# Point mutations in a minibinder against a bacterial SCP2 domain

The surface covered by the binder, on a bacterial SCP2 domain-containing protein, comprised a largely hydrophobic patch bordered by charged residues and a neighbouring acidic stretch. The starting design, a 91-residue minibinder, engaged it through two helices.

Target: MADKAKLEKRLDIMVERLADVGPDIAEDWGGTILFKATDLNTGWMMKFAMDGTIESLEERMDEEAATSIMEADSDTLLGIFNGDINPMEARAKGSMRAEKALDPLALIMPACIGPVDL

Starting design: SRLSPEELARLKVYGQRAFEWSIFFYGEEEGAKVARELYGKFVRRKLLRKAEERKRELGADPIPEAEEEFAEIHERFVAYVERELARRRGQ

This is the structural model for those sequences.
């Protein structure tokens, strides 16, 4: 449905935005967010170093290693990342699932999603 | 070390989003606590980073001014959270 390359490009933008603010919000956390695209049967592990910088963004689905998981089809993920889809509405109607630790999503997603860099 | 109007506007957007995500995941009571803590952590670190930059440029100790600005910004966010909770309950 959605272009995998578009999703990867958007994730790279999120990494760039987090490079500036990651040390401010994710210091001493050292966790990993798994973004799963259900229609693509793949996902991406965004891993944070202990200093809050992003250590890696890898195409891999290791749910056990993930601290938090955000799962949706690729169109929904892209829409959430671009700010076109309200994530609370998506979760309420079942088009997005958030699993495991939820507070990292509440901390990190506001800093990197949407059309305007913070 | 005062944030510009544009920086304050972006910081306000971050706070409102953090509140919405926190309320959604944890409910109103716990989510409001989580949001206040996350916003405070973010704002404090941002202001301290700016204070360190200005100390290198100006040579004065700007930490007291940064603490004042943090208190002002955080207090406004706490008020926002209280207003939003009241609005959601009063529908």
């Amino acid at each position: 449905m959605a272009d995998k390359a578009k999703l990867e490009k958007r994730l790279d933008i999120m990494v760039e935005r987090l490079a500036d603010v990651g040390p401010d919000i994710a210091e001493d956390w050292g966790g990993t967010i798994l973004f799963k695209a259900t229609d693509l049967n793949t996902g991406w592990m965004m891993k944070f170093a202990m200093d809050g910088t992003i250590e890696s963004l890898e195409e891999r689905m290791d749910e056990e290693a993930a601290t938090s998981i955000m799962e949706a089809d690729s169109d929904t993920l892209l829409g959430i990342f671009n700010g076109d889809i309200n994530p609370m509405e998506a979760r309420a109607k079942g088009s997005m699932r958030a699993e495991k630790a939820l507070d990292p999503l509440a901390l990190i997603m506001p800093a990197c999603i949407g059309p305007v860099d913070l | 070390s005062r944030l510009s109007p544009e920086e304050l506007a972006r910081l306000k957007v971050y706070g409102q989003r953090a509140f919405e995500w926190s309320i959604f995941f944890y409910g109103e009571e716990e989510g409001a606590k989580v949001a206040r803590e996350l916003y405070g952590k973010f704002v404090r670190r941002k202001l301290l980073r700016k204070a360190e930059e200005r100390k290198r440029e100006l040579g004065a100790d700007p930490i007291p001014e940064a603490e004042e600005e943090f208190a002002e910004i955080h207090e406004r966010f706490v008020a926002y959270v209280e207003r939003e909770l009241a609005r959601r309950r009063g529908q």

Binder helix 1 lay across the patch, which included target Met88, Leu105, Ala106 and Pro110, while helix 2 reached the acidic stretch at target Asp24 and Glu27. Each mutant was made from the current lead, initially the starting design, and compared with it. All structures and outcomes described here were computed, and none was measured in the laboratory.

## 1. K41R

The K41R mutant was predicted to bind about as well as the starting design. On binder helix 2, Lys41 only grazed target Asp24, whereas arginine hydrogen-bonded to that residue's backbone. The added bond brought no evident benefit, and the mutation was not kept.

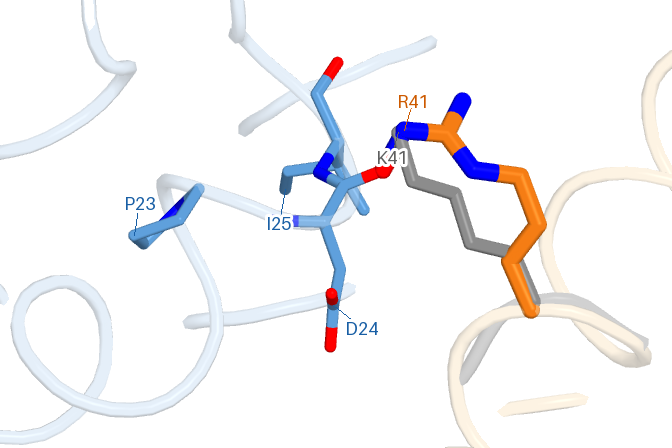
K41R near target Pro23, Asp24 and Ile25, with the old binder laid onto the new pose, the old side chain in gray, the new in orange and target residues in blue. These views use one predicted model apiece and draw its polar contacts as dashes; the text counts only contacts that most of the models share.

## 2. Y26T

Y26T left predicted binding essentially unchanged. Tyr26, on binder helix 1, had rested against target Asp103 and hydrogen-bonded to its backbone, while the shorter threonine made no lasting contact with the target. The tyrosine therefore seemed to contribute little, although it stayed in the lead.

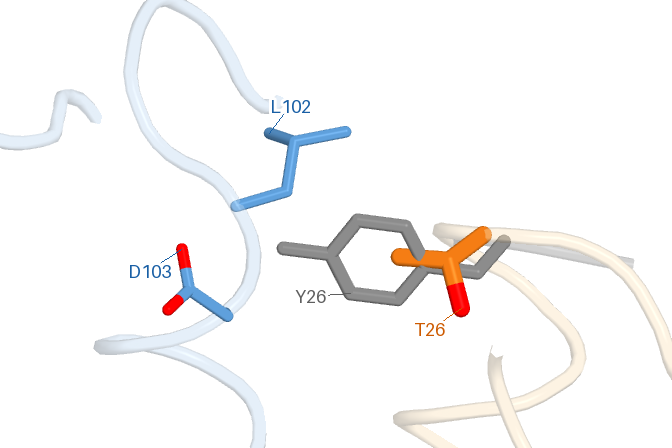
Y26T beside target Leu102 and Asp103.

## 3. F25Y

With F25Y, the design was predicted to bind worse. Phe25 of binder helix 1 had nestled among target Arg91, Ala98, Leu102, Leu105 and Ala106. The mutant could not be placed reliably, so its contacts were unknown, but this mostly nonpolar pocket may have offered neither room nor a partner for a hydroxyl group.

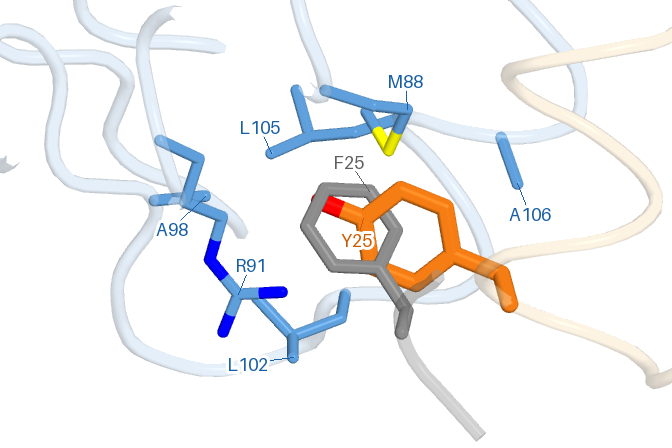
F25Y with target Met88, Arg91, Ala98, Leu102, Leu105 and Ala106.

## 4. R17Y

R17Y was also predicted to bind worse. Arg17, on binder helix 1, had lain against target Pro110 and donated a hydrogen bond to the backbone of Ile113. No dependable pose emerged for the mutant. A rigid, neutral ring was perhaps a poor substitute for a long, flexible side chain with a charged tip.

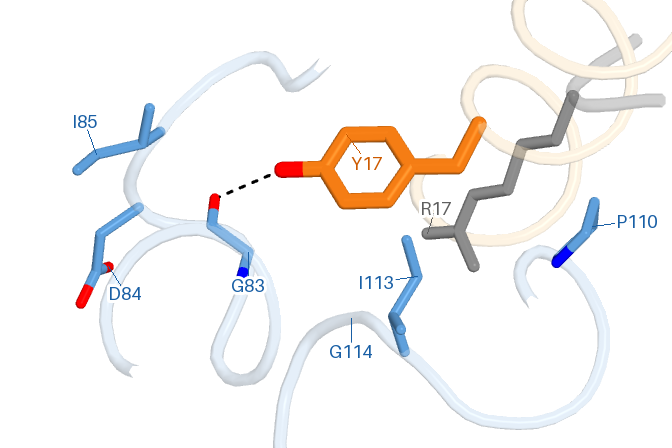
R17Y with target Gly83, Asp84, Ile85, Pro110, Ile113 and Gly114.

## 5. Y26H

Predicted binding was about the same with Y26H. Histidine formed a hydrogen bond with target Asp103, replacing the packing and backbone bond of binder Tyr26. Exchanging one neutral polar contact for another apparently mattered little here, and the starting design remained the current lead.

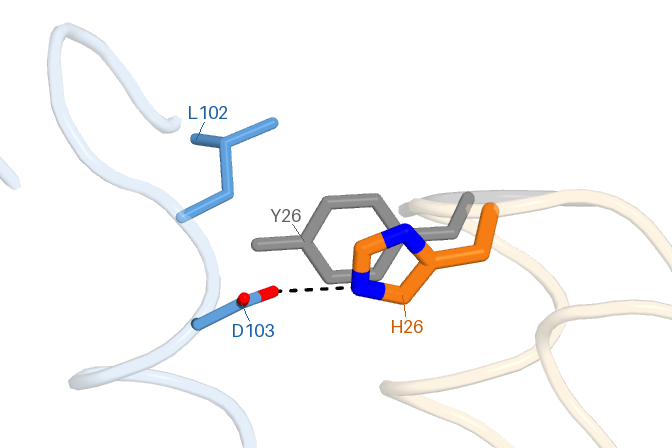
Y26H next to target Leu102 and Asp103.

## 6. W21A

The W21A mutant was predicted to bind worse. Trp21 sat on binder helix 1 at the centre of the hydrophobic patch, touching target Met70, Pro87, Met88, Leu105, Ala106, Met109 and Pro110. The mutant's position on the target was uncertain, plausibly because a methyl group left most of the indole's pocket empty.

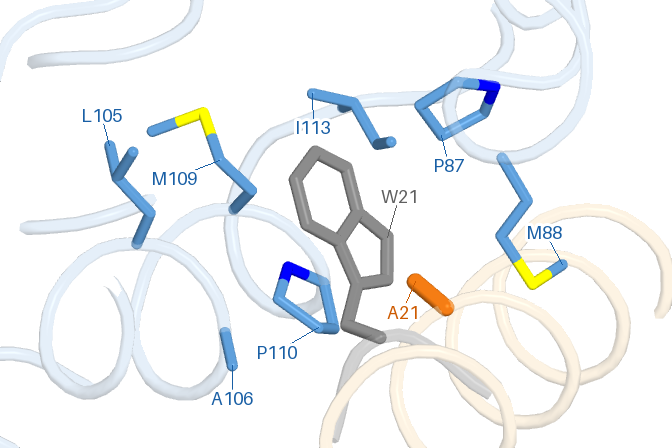
W21A with target Pro87, Met88, Leu105, Ala106, Met109, Pro110 and Ile113.

## 7. Y26R

Y26R was predicted to bind better and became the current lead. Like the tyrosine, binder Arg26 leaned on target Asp103, but it formed a salt bridge in place of the backbone hydrogen bond. Since threonine and histidine had made little difference, the gain probably came from pairing a full positive charge with the carboxylate.

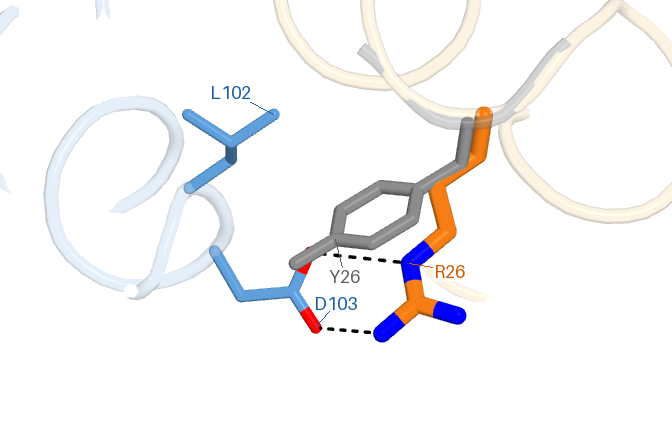
Y26R alongside target Leu102 and Asp103.

## 8. F42E

Introducing F42E gave a design predicted to bind worse than the Y26R lead. Phe42, on binder helix 2, had covered target Val21, Asp24 and Ile25. The mutant had no well-defined pose. Glutamate likely both sacrificed nonpolar packing and brought a negative charge toward an already acidic surface.

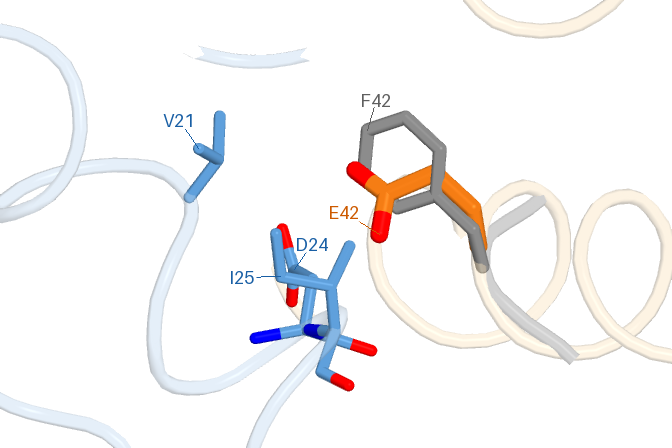
F42E near target Val21, Asp24 and Ile25, with the mutant laid onto the earlier design's pose.

## 9. F24Y

The F24Y mutant was predicted to bind better, making Y26R+F24Y the current lead. Phe24 of binder helix 1 had touched target Met88, Arg91 and Ala92. Tyrosine kept the packing against Met88 and Arg91 and added hydrogen bonds to the backbone of Met88 and Ala92, while binder Arg45 gained packing against target Glu27. Accessible backbone partners may explain why a hydroxyl was favored here but not at the adjacent binder position 25.

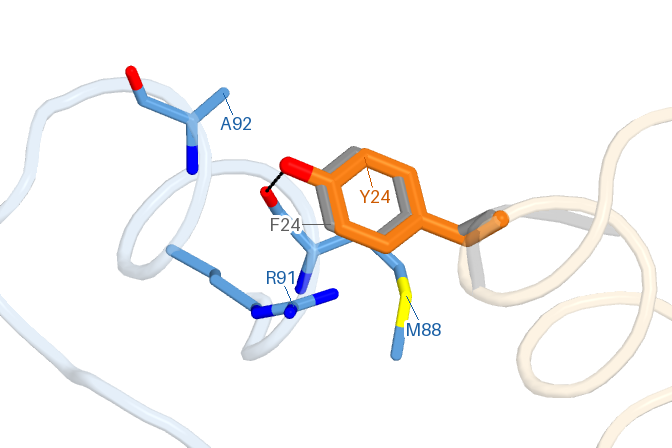
F24Y with target Met88, Arg91 and Ala92.

## 10. R17M

With R17M, the binder was predicted to bind worse. In the current lead, binder Arg17 simply rested on target Pro110. Methionine preserved this contact and also reached Ile113, although binder Arg45 lost its packing against target Glu27. The local contacts did not explain the decline. As tyrosine had also fared worse, arginine's charge or hydrogen-bonding capacity may have mattered.

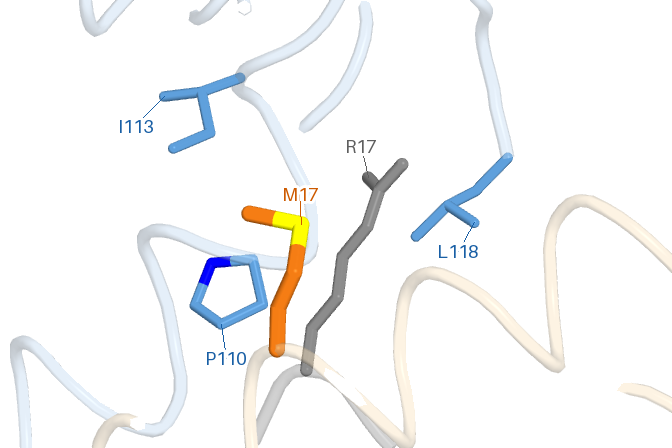
R17M with target Pro110, Ile113 and Leu118.

## 11. R49S

R49S was predicted to bind worse than the lead. From binder helix 2, Arg49 had formed salt bridges with target Asp24 and Glu27, lain against Pro23 and hydrogen-bonded to its backbone. Serine maintained none of these contacts, presumably lacking both the reach and the charge to engage the acidic stretch.

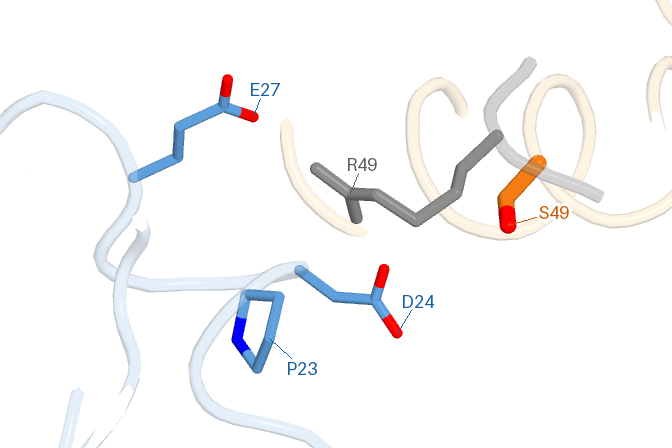
R49S with target Pro23, Asp24 and Glu27.

## 12. V13F

The V13F mutant was predicted to bind worse. Val13, on binder helix 1, had touched target Leu118. Phenylalanine additionally reached Ile113, Gly114 and Pro115, but the binder shifted on the target.

Binder Tyr14 and Tyr24 lost their hydrogen bonds to the backbone of target Leu107 and Ala92, respectively, and binder Phe25 parted from target Leu105. Binder Arg10 also approached the like-charged target Arg17. These costs apparently outweighed the extra packing and the new salt bridges from binder Arg45 and Lys46 to target Asp24 and Asp20, respectively.

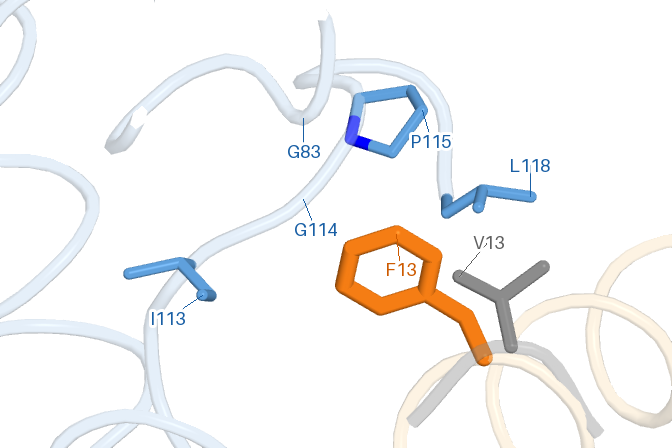
V13F with target Gly83, Ile113, Gly114, Pro115 and Leu118, the old binder laid onto the new pose.

## 13. W21F

W21F was predicted to bind far worse. Phenylalanine retained binder Trp21's contacts with target Pro87, Met88, Ala106, Met109 and Pro110, but no longer reached Met70 or Leu105. Together with the alanine result, this suggested that the pocket needed the full bulk of the indole and that aromatic character alone was insufficient.

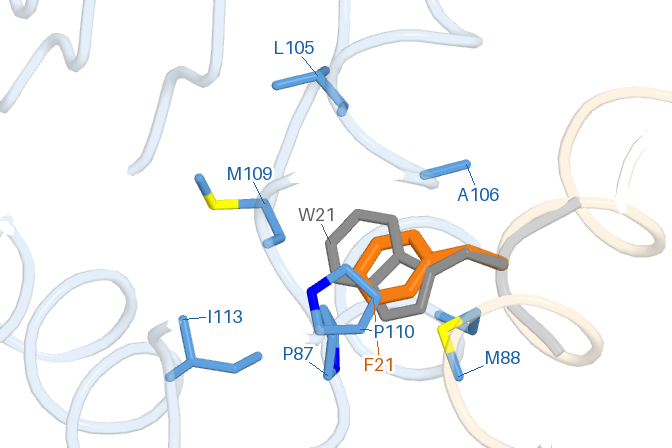
W21F among target Pro87, Met88, Leu105, Ala106, Met109, Pro110 and Ile113.

## 14. R49Y

With R49Y, too, the design was predicted to bind much worse. Tyrosine made no persistent target contact, forfeiting binder Arg49's interactions with target Pro23, Asp24 and Glu27. Elsewhere, binder Phe25 lost its packing on target Leu105 and binder Arg45 its packing on Glu27, while binder Arg26 gained packing on target Asp103. A large side chain evidently could not replace a charged one.

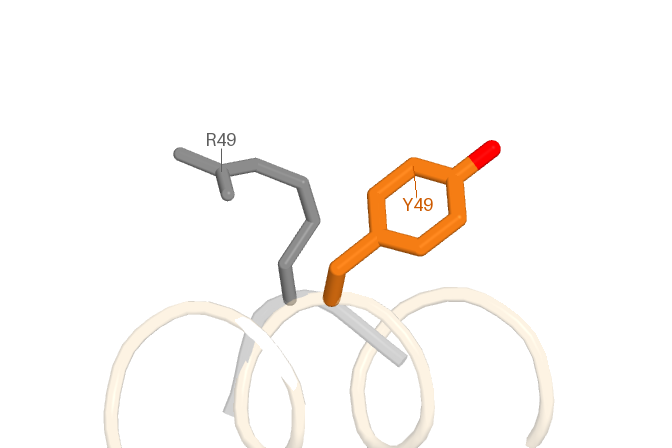
R49Y, with the old binder laid onto the new pose and no target residue close enough to be drawn.

## 15. K46E

The charge reversal K46E was predicted to bind far worse. Lys46, on binder helix 2, had lain against target Asp24 and formed a salt bridge with it. The mutant could not be positioned with confidence. Glutamate probably turned an attraction into a repulsion, echoing the outcome at nearby binder position 42.

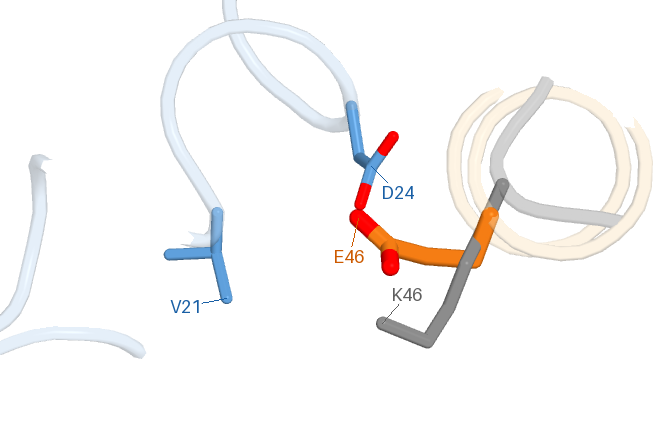
K46E near target Val21 and Asp24, with the mutant laid onto the earlier design's pose.

## 16. R49H

The R49H mutant was predicted to bind worse. Histidine hydrogen-bonded to target Asp24 but lacked binder Arg49's salt bridges and its hold on target Pro23. Serine, tyrosine and the mostly uncharged histidine had thus all fallen short, which pointed to a need for a long, positively charged side chain.

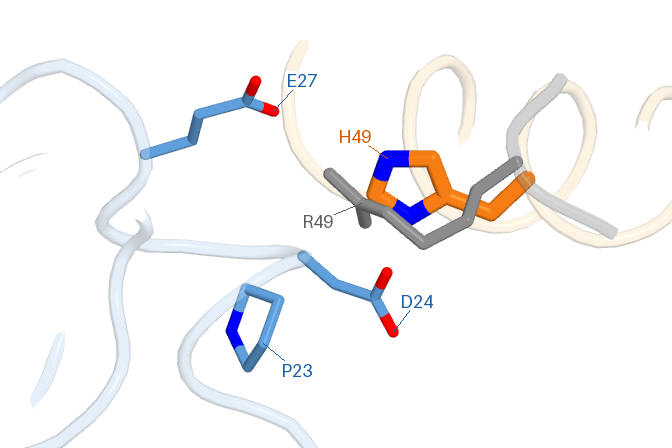
R49H with target Pro23, Asp24 and Glu27.

## 17. W21V

W21V was predicted to bind far worse, and Y26R+F24Y remained the current lead. With valine replacing binder Trp21, no reliable pose was obtained. Though hydrophobic, valine was presumably too small to span the pocket lined by target Met70, Met88, Leu105 and Met109, consistent with the other smaller residues tried there.

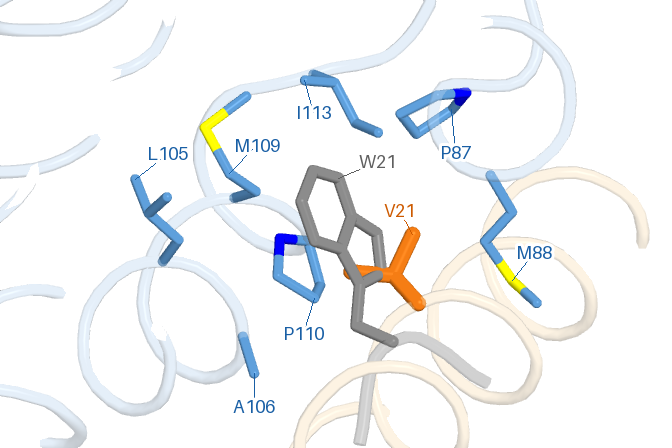
W21V with target Pro87, Met88, Leu105, Ala106, Met109, Pro110 and Ile113.

## 18. L38N

L38N was predicted to bind far better and was retained. On binder helix 2, asparagine touched target Leu107 just as Leu38 had, and the only added contact was between binder Ala18 and target Pro110. The smaller side chain may have let helix 1 settle more closely, but these modest changes did not account for so large a gain.

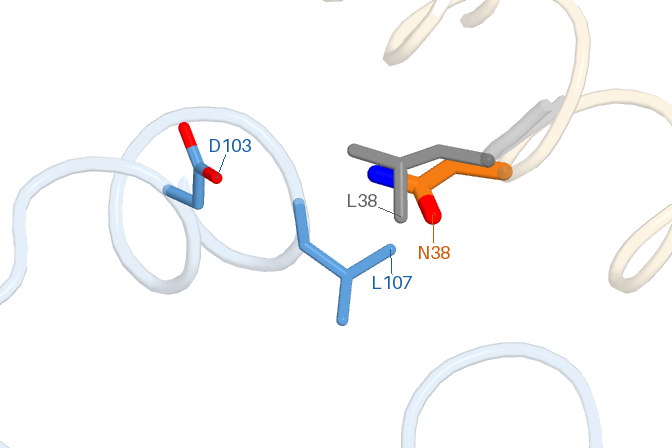
L38N near target Asp103 and Leu107.

## The final design and what the target favors

The best design overall was F24Y+Y26R+L38N. It had a confidently modelled interface and was predicted to bind far better than the starting design.

Final design: SRLSPEELARLKVYGQRAFEWSIYFRGEEEGAKVARENYGKFVRRKLLRKAEERKRELGADPIPEAEEEFAEIHERFVAYVERELARRRGQ

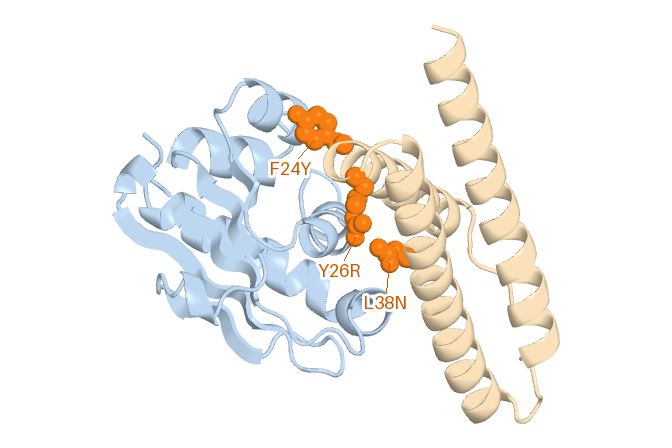
The whole final complex, with the target in pale blue, the binder in pale orange and the side chains that differ from the start as orange spheres.

On the hydrophobic patch, the predictions favored tryptophan at binder position 21 and phenylalanine at 25. At the patch's rim, they favored tyrosine at 24, within reach of the target backbone, and arginine at 26, opposite target Asp103. Arginine was also preferred at binder position 17, and asparagine over leucine at 38, for less clear reasons. Binder Tyr14 contacted target Leu107, Pro110, Ala111 and Leu118 but was never varied.

Along the acidic stretch, the predictions favored long, positively charged side chains, particularly binder Arg49, with Arg45 also pairing with target Glu27. Lysine was preferred to glutamate at binder position 46, although it was not among the final design's contacts, and Phe42 supplied packing against target Asp24 and Ile25.

The predictions argued against smaller residues at binder position 21, a hydroxyl on the ring at 25, a bulky ring at 13, neutral residues at 17 or 49, and negative charge at 42 or 46.